# Reading a minibinder's interface with a thioesterase domain

The target is a thioesterase domain-containing protein from Chloroflexota: MDKWPADLDPKALAQWVERHFDGTLMGLLGMQVIEVSKERAVVELPFHTGITTPSGHVHAGAMVSLADTSATFAAMAVSEPAVPLEEMPVAVSISSQIVGNVQEGTLRSESTVTHPGRTLMAVTTRITADGGKLLALVNSSHYIRPHSGIKEPT

The starting design is a minibinder of 92 residues: SLVEIARVKIAQLQQQVKKLKEAEKKGASAEELEAIREALRQLVADAKQFLKEYGNIEEDEELADATTELRHMRNHAQHAVMDSEAKARRAQ

Predicted complex (target, then binder):
């Protein structure tokens, strides 16, 4: 089981995370990890017709999936101790305001932990199009599971 | 070297995606488009196999960079095939 390698520099960490996307939703959609650090996580999603509705616009669920992905890694990056990938934070709430859309280019999702709780983290995410046009604001809460071999009292 | 092999595969994928997009723009026949898509599918499968075997080598920074780029190009090429198939269905 692969564990979060907290000691990698941000580029190496982003590459390490992305190598785990094959066979997942993130890999199927073609998400690219740009940065993962304690300050933020940035994930990009290049446009293709597989993420659209029949109108040719990006499906809201694709935007929510993108935001959840970058938010989860933002939460992972500020977590101590490191946890295995299969124990990644679970979103317990996601609230989105979708205010724009595109039919080309790349969606950029930037997530920042706004409240770093030990068990529950609040994360804010902005999704923008090329040129910085806002597409979505997403607020989410992520439950951080205790890792196996728990030593802390309940 | 494995880095050189990865770069050749990236170039092959890029070239074949360009060929597909150019053929679509000039209105190539359904048979010509399918032949180009099939060649592209084969290059995608080849990239998948290479990445399965060599895409997780972390200690060689240059190889990690090249396989990251190859992973991006593999995904782009796979989506280009899917986009082309969707366009073909719409034209029916």
């Amino acid at each position: 089981m692969d564990k979060w390698p907290a000691d990698l520099d941000p580029k190496a960490l982003a590459q390490w995370v992305e190598r785990h996307f094959d066979g997942t939703l993130m890999g199927l959609l073609g998400m690219q990890v740009i940065e993962v650090s304690k300050e933020r996580a940035v994930v990009e999603l290049p446009f293709h017709t597989g993420i659209t509705t029949p109108s040719g616009h990006v499906h809201a669920g694709a935007m929510v999936s993108l935001a959840d992905t970058s938010a989860t890694f933002a939460a992972m990056a500020v977590s101590e101790p490191a946890v295995p990938l299969e124990e990644m934070p679970v979103a317990v709430s996601i609230s989105s305001q979708i205010v724009g859309n595109v039919q080309e280019g790349t969606l950029r999702s930037e997530s920042t932990v706004t409240h770093p709780g030990r068990t529950l983290m609040a994360v804010t995410t902005r999704i923008t199009a090329d040129g910085g046009k806002l597409l979505a604001l997403v607020n989410s809460s992520h439950y951080i599971r205790p890792h196996s071999g728990i030593k802390e009292p309940t | 070297s494995l880095v050189e092999i990865a770069r050749v595969k990236i170039a092959q994928l890029q070239q074949q995606v360009k060929k597909l997009k150019e053929a679509e723009k000039k209105g190539a026949s359904a048979e010509e488009l399918e032949a180009i898509r099939e060649a592209l599918r084969q290059l995608v499968a080849d990239a998948k196999q290479f990445l399965k075997e060599y895409g997780n080598i972390e200690e060689d920074e240059e190889l990690a960079d090249a396989t990251t780029e190859l992973r991006h190009m593999r995904n782009h090429a796979q989506h280009a095939v899917m986009d082309s198939e969707a366009k073909a269905r719409r034209a029916q």

The site on the target includes helical residues (Lys11, Gln15, Trp16, Glu18, Arg19 and Gly27 to Leu29), a strand (Gln32 to Ile34) and loop residues (Asp22, Gly30 and His48 to Gly50). The binder faces it mainly with its third helix and the preceding loop.

Every structure and binding effect here is a computed estimate, and none is measured. Each design is compared with the reference, the best binder so far, which at first is the starting design.

## 1. T68D and N75A

Q: What happens to predicted affinity when T68D and N75A enter the binder?

A: It falls steeply. In the reference, these third-helix residues only graze the target, Thr68 at Gln15 and Asn75 at Gly27 and Gly30. With a new charge at one and a shorter side chain at the other, the binder has no reliable pose. Such light contacts do not explain the loss, and either mutation could be responsible.

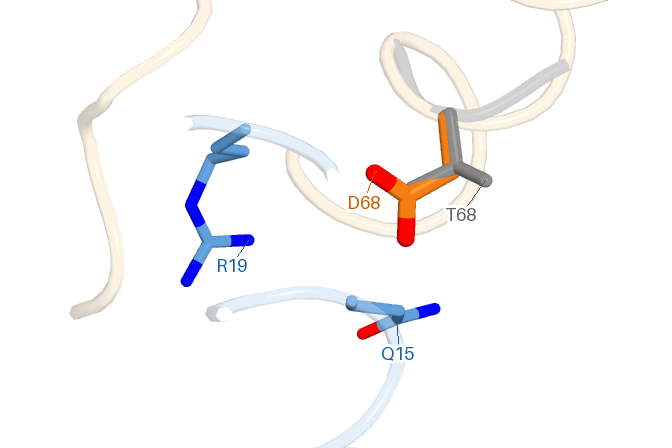
T68D, laid onto the reference pose near target Gln15 and Arg19, with the old side chain gray, the new one orange and target residues blue. Here and below, any dashes link polar atoms that lie close in one sampled model; the text follows the consensus of the predictions, so the two can differ.

## 2. E61Q and D83K

Q: If the binder carried E61Q and D83K, would it be expected to bind more strongly?

A: No, it is expected to weaken greatly. Binder Glu61 has no lasting target contact, whereas Asp83 rests against target Thr49 and hydrogen-bonds to its side chain and backbone. Lysine cannot accept hydrogen bonds as aspartate does, so D83K is the likelier cause, though the pair is not separated and the variant's placement is uncertain.

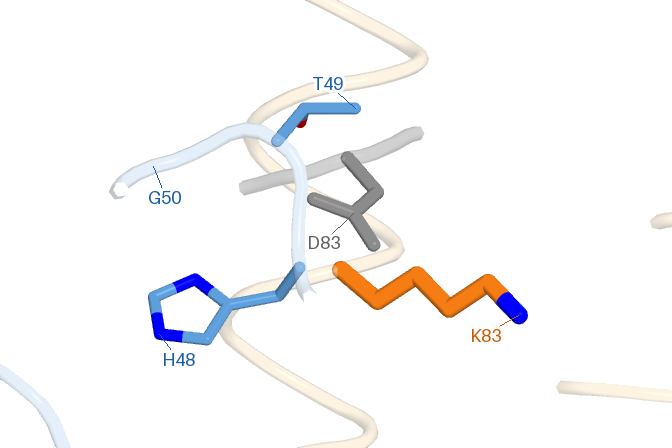
D83K beside target His48, Thr49 and Gly50.

## 3. N56F

Q: Is N56F a predicted gain, loss or wash?

A: A large loss. Asn56, in the binder's loop, lies against target Arg19. An aromatic ring can stack on arginine, yet with phenylalanine no dependable complex emerges. Perhaps the ring is too bulky here, or the loop needs asparagine to keep its shape.

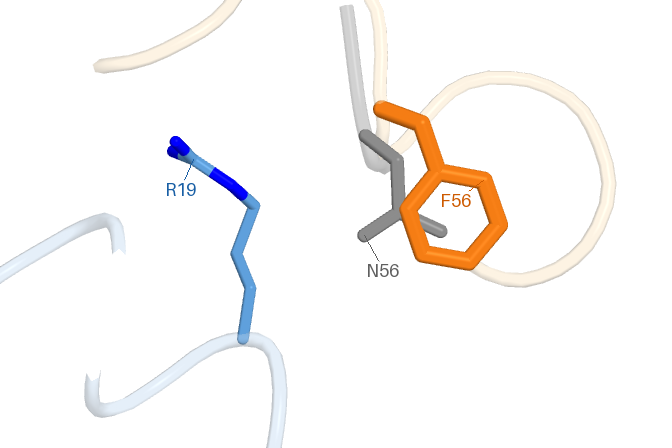
N56F, laid onto the reference pose beside target Arg19.

## 4. D65L and T68S

Q: What is the expected effect of D65L with T68S?

A: They are expected to diminish binding sharply. Binder Asp65 forms a salt bridge with target Lys11 and a hydrogen bond with target Gln15, which Thr68 also brushes. Leucine can make neither bond, while serine merely removes a methyl group. The pose becomes uncertain, and chemistry points to D65L without isolating it.

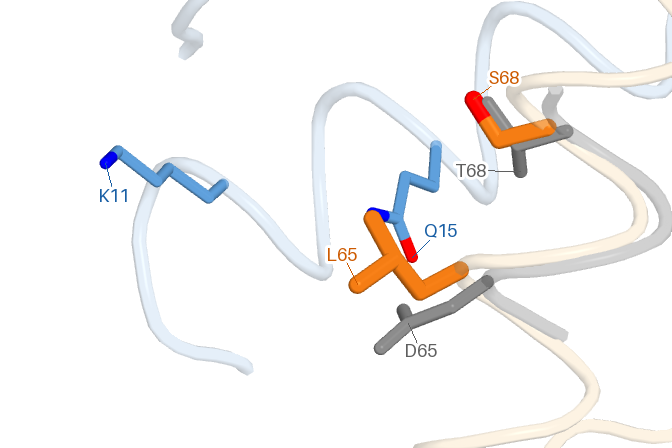
D65L and T68S near target Lys11 and Gln15.

## 5. H72N

Q: Is the H72N variant predicted to be a stronger binder?

A: No, a much weaker one. His72, in the binder's third helix, hydrogen-bonds to target Glu18 and leans on Gln32. Asparagine is also polar, but the model cannot settle on a pose for it. A plausible reading is that it is too short to reach both partners.

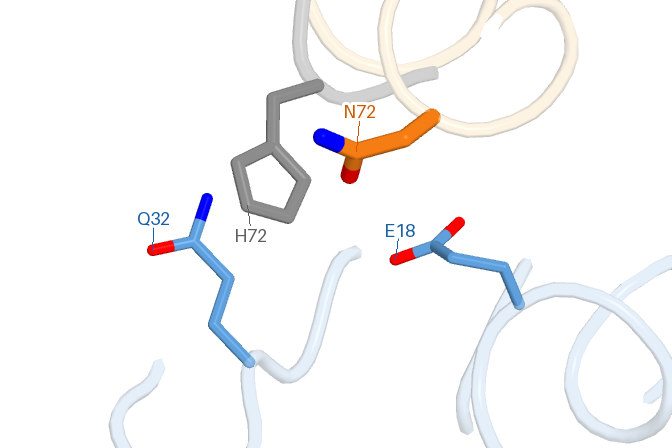
H72N beside target Glu18 and Gln32.

## 6. Q15E

Q: What happens to predicted affinity when the binder's own Gln15 is mutated, in Q15E?

A: It holds about steady. This position is in the first helix, and neither glutamine nor glutamate keeps any contact with the target. A charge away from the interface seems to matter little, and the reference stays as it is.

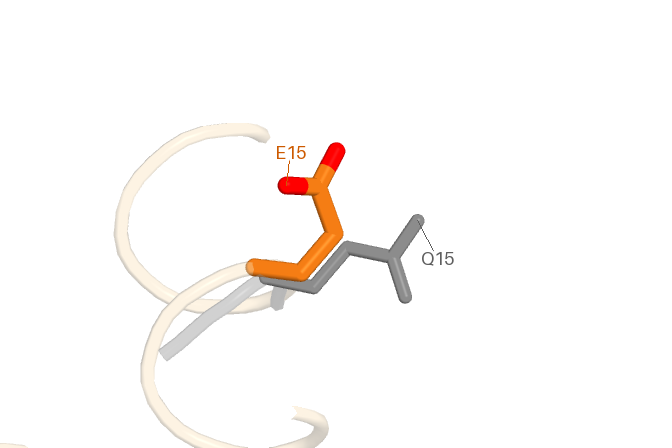
Q15E, with no target residue near enough to be drawn.

## 7. A64V and H79F

Q: With A64V and H79F, would modelled binding get stronger?

A: Yes, it would. Both positions are in the binder's third helix. Ala64 only skims target Gln15 and Arg19, while the larger valine sits against Gln15. His79 hydrogen-bonds to the backbone of target Leu28 and touches His48. Phenylalanine gives up that bond but settles against Leu29, Gly30 and His48.

Fuller nonpolar packing probably outweighs the lost bond, although the credit cannot be divided between the mutations. Both are carried into the new reference.

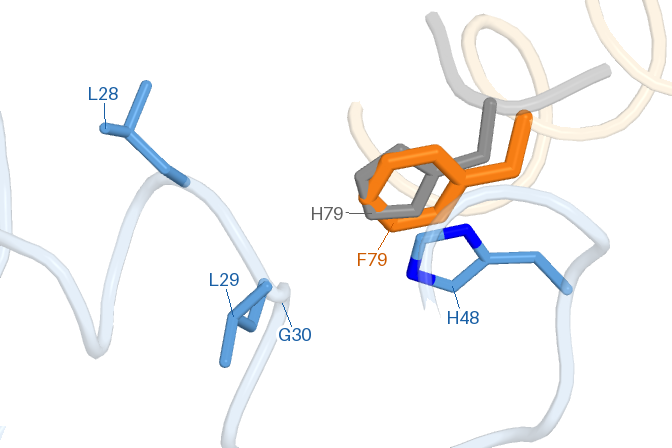
H79F among target Leu28, Leu29, Gly30 and His48.

## 8. F79R

Q: Does F79R compute as a gain, a loss or a wash?

A: A heavy loss. Arginine keeps the contact with target His48 but loses phenylalanine's packing against Leu29 and Gly30. Binder His72 picks up packing with target Glu18, which does not make up the difference. A flexible, charged side chain appears to be a poor substitute for a ring on this patch.

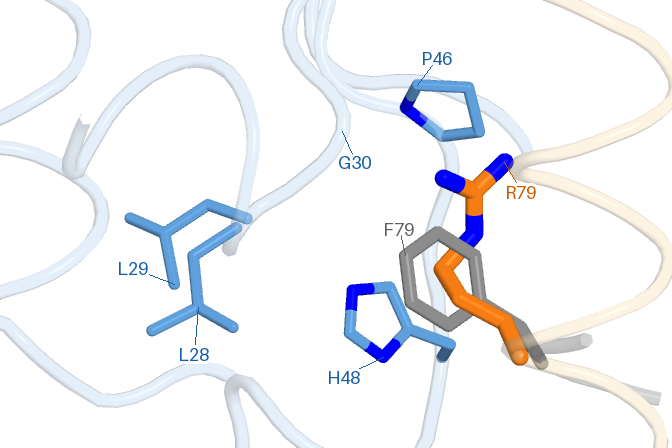
F79R near target Leu28, Leu29, Gly30, Pro46 and His48.

## 9. R74I and F79W

Q: How are R74I and F79W expected to affect binding?

A: They are expected to weaken it severely, and no trustworthy pose is found. Isoleucine cannot replace the salt bridge from binder Arg74 to target Asp22. Tryptophan stays aromatic but may be too large for the space Phe79 fills by target Leu29, Gly30 and His48. Either change could account for the result.

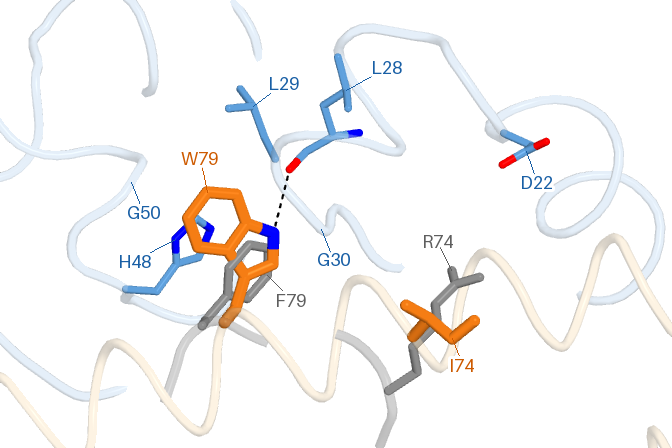
F79W and R74I with target Asp22, Leu28, Leu29, Gly30, His48 and Gly50.

## 10. D65F

Q: Does D65F make a stronger binder in the prediction?

A: No, a far weaker one. The salt bridge to target Lys11 and the hydrogen bond to Gln15 both disappear, and the ring hardly meets Gln15. Binder Glu58 gains a hydrogen bond to target Trp16 without rescuing the design. This single mutation suggests that aspartate's polar bonds are worth more here than hydrophobic bulk.

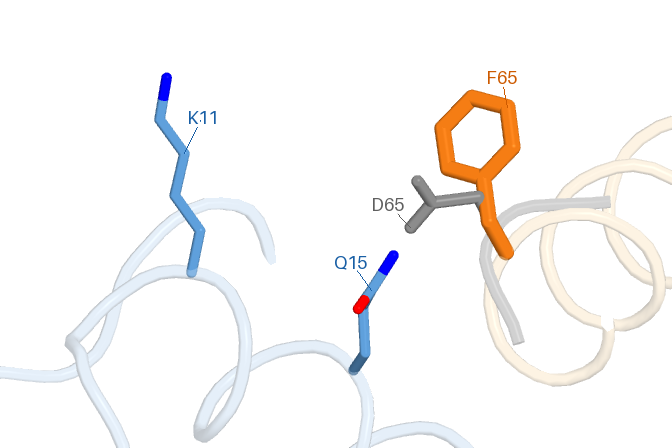
D65F beside target Lys11 and Gln15.

## 11. D65I and A86P

Q: What do D65I and A86P do to computed affinity?

A: It drops a long way. Isoleucine loses both of Asp65's bonds and only brushes target Gln15. Proline loses Ala86's faint contact with target Thr49 and may also distort the binder's helix. The effects are entangled, but leucine, phenylalanine and isoleucine at position 65 all appear in much poorer designs.

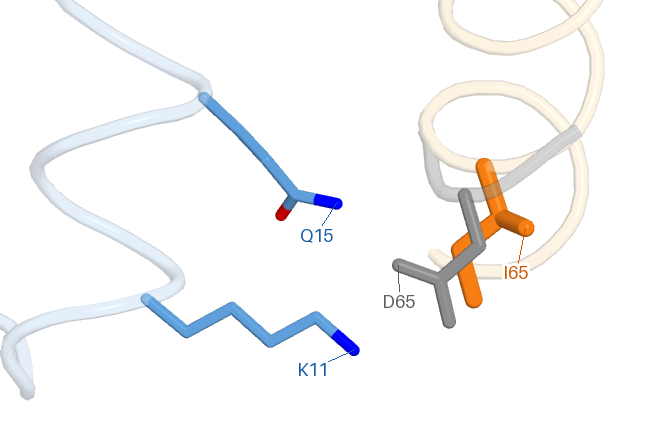
D65I beside target Lys11 and Gln15.

## 12. E58L and V64I

Q: Would E58L with V64I be predicted to tighten binding?

A: No, it would loosen considerably. Glu58, in the binder's loop, lies along target Arg19 and forms a salt bridge with it, while leucine rests on Trp16 instead. Isoleucine at 64 trades valine's packing on target Gln15 for glancing contacts with Lys11, Ala12 and Gln15. The lost charge pair and the looser fit may both contribute.

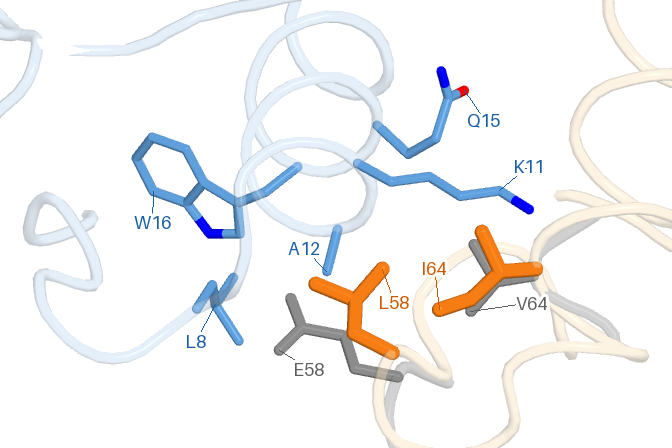
E58L and V64I near target Leu8, Lys11, Ala12, Gln15 and Trp16, with the old binder laid onto the new pose.

## 13. R71N

Q: Gain, loss or wash: what is predicted for R71N?

A: A loss. Binder Arg71 reaches from the third helix to lie against target Arg19 and pair with Asp22. The shorter, neutral asparagine does neither and just grazes Glu18. Binder Arg74 also loses its salt bridge to Asp22, suggesting that Arg71 helps hold its neighbour in position.

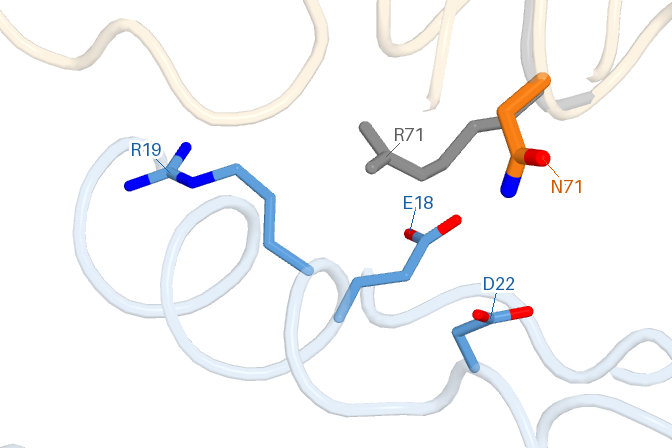
R71N near target Glu18, Arg19 and Asp22.

## 14. H72R

Q: What effect on binding should we expect from H72R?

A: It is expected to enhance binding. Histidine's hydrogen bond to target Glu18 becomes a salt bridge, the packing against Gln32 remains, and arginine adds a hydrogen bond to the backbone of Val33. Set beside the asparagine result, this suggests that the position rewards reach and positive charge. H72R joins the reference.

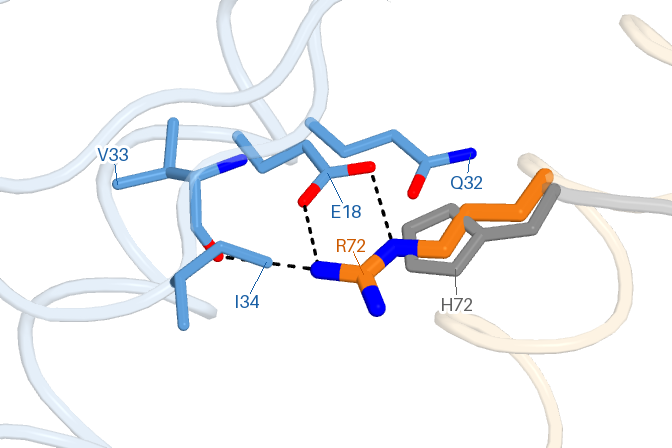
H72R with target Glu18, Gln32, Val33 and Ile34.

## 15. Q78K and A86V

Q: Is the variant with Q78K and A86V modelled as a stronger binder?

A: Yes, stronger. In the binder's third helix, neither glutamine nor lysine at 78 holds a target contact, and valine at 86 touches target Thr49 as lightly as alanine does. The contacts do not explain the gain, and neither mutation can claim it alone. Both are carried forward.

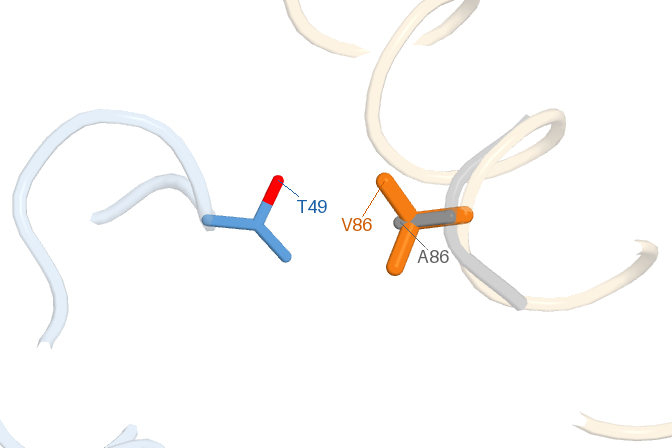
A86V beside target Thr49.

## 16. G55D and F79S

Q: Where does predicted affinity go with G55D and F79S?

A: It falls sharply, leaving the binder without a credible placement. Serine is too small to cover target Leu29, Gly30 and His48 as Phe79 does. Gly55 only skims target Arg19, but the binder's loop may need backbone angles that glycine adopts more easily than aspartate. Both explanations remain open.

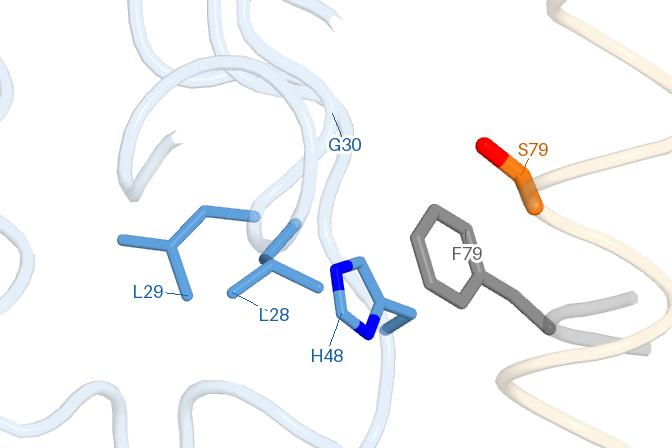
F79S near target Leu28, Leu29, Gly30 and His48.

## 17. F79N and D83H

Q: If the binder carried F79N and D83H, would computed binding improve?

A: No, it would weaken greatly, and the pose is unresolved. Asparagine puts a small polar group where Phe79's ring packs. Histidine replaces Asp83, which nestles against target His48 and Thr49 and hydrogen-bonds to the side chain and backbone of Thr49. Two neighbouring anchors change together, so their shares of the loss are unknown.

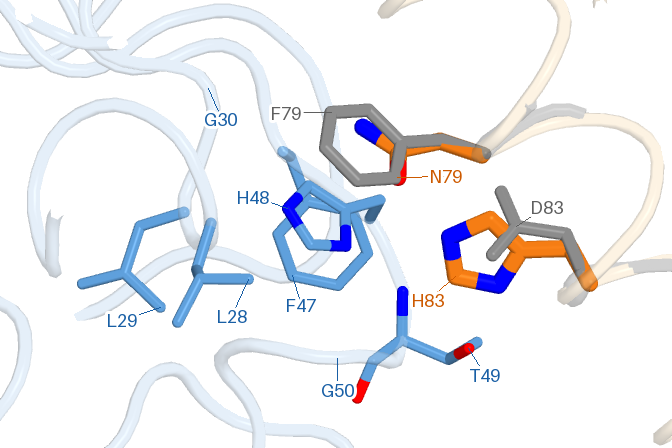
D83H and F79N, laid onto the reference pose near target Leu28 to Gly30 and Phe47 to Gly50.

## What this target wants

The best design is design 15, which carries A64V, H72R, Q78K, H79F and A86V: SLVEIARVKIAQLQQQVKKLKEAEKKGASAEELEAIREALRQLVADAKQFLKEYGNIEEDEELVDATTELRRMRNHAKFAVMDSEVKARRAQ

Its predicted binding is far better than that of the starting design, and its interface is modelled with confidence.

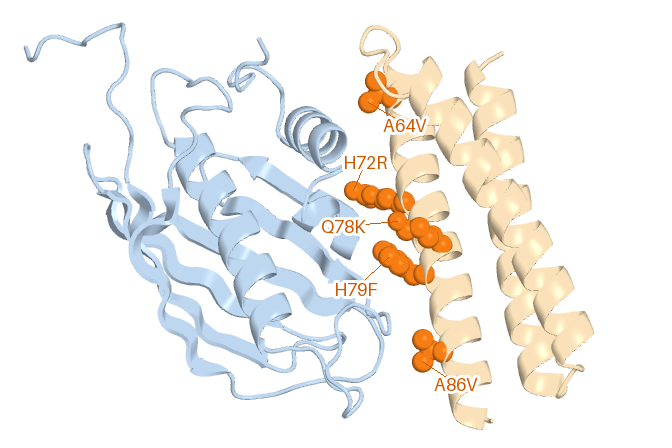
The whole final complex, with the target pale blue, the binder pale orange and the side chains that differ from the start as orange spheres.

The predictions favor a binder that answers the target's charges one by one. On the acidic side of the binder, Glu58 pairs with target Arg19, and Asp65 with target Lys11 and Gln15. On the basic side, Arg71 and Arg74 meet target Asp22, while Arg72 reaches target Glu18 and the backbone of Val33. Single mutations support positions 65, 71 and 72, whereas the evidence for 58 and 74 comes from pairs.

They also favor close packing of moderate size, with binder Val64 against target Gln15 and Phe79 against target Leu29, Gly30 and His48. Nearby, binder Met82 rests on His48 and Asp83 supplies hydrogen bonds to Thr49. Lys78 and Val86 are favored as a pair, for reasons the contacts leave unclear.

The predictions argue against hydrophobic replacements for the charged anchors, short side chains at 71 or 72, phenylalanine at 56 and arginine at 79. Tryptophan, serine or asparagine at 79, and lysine or histidine at 83, also look unfavorable, although each appears only alongside another mutation.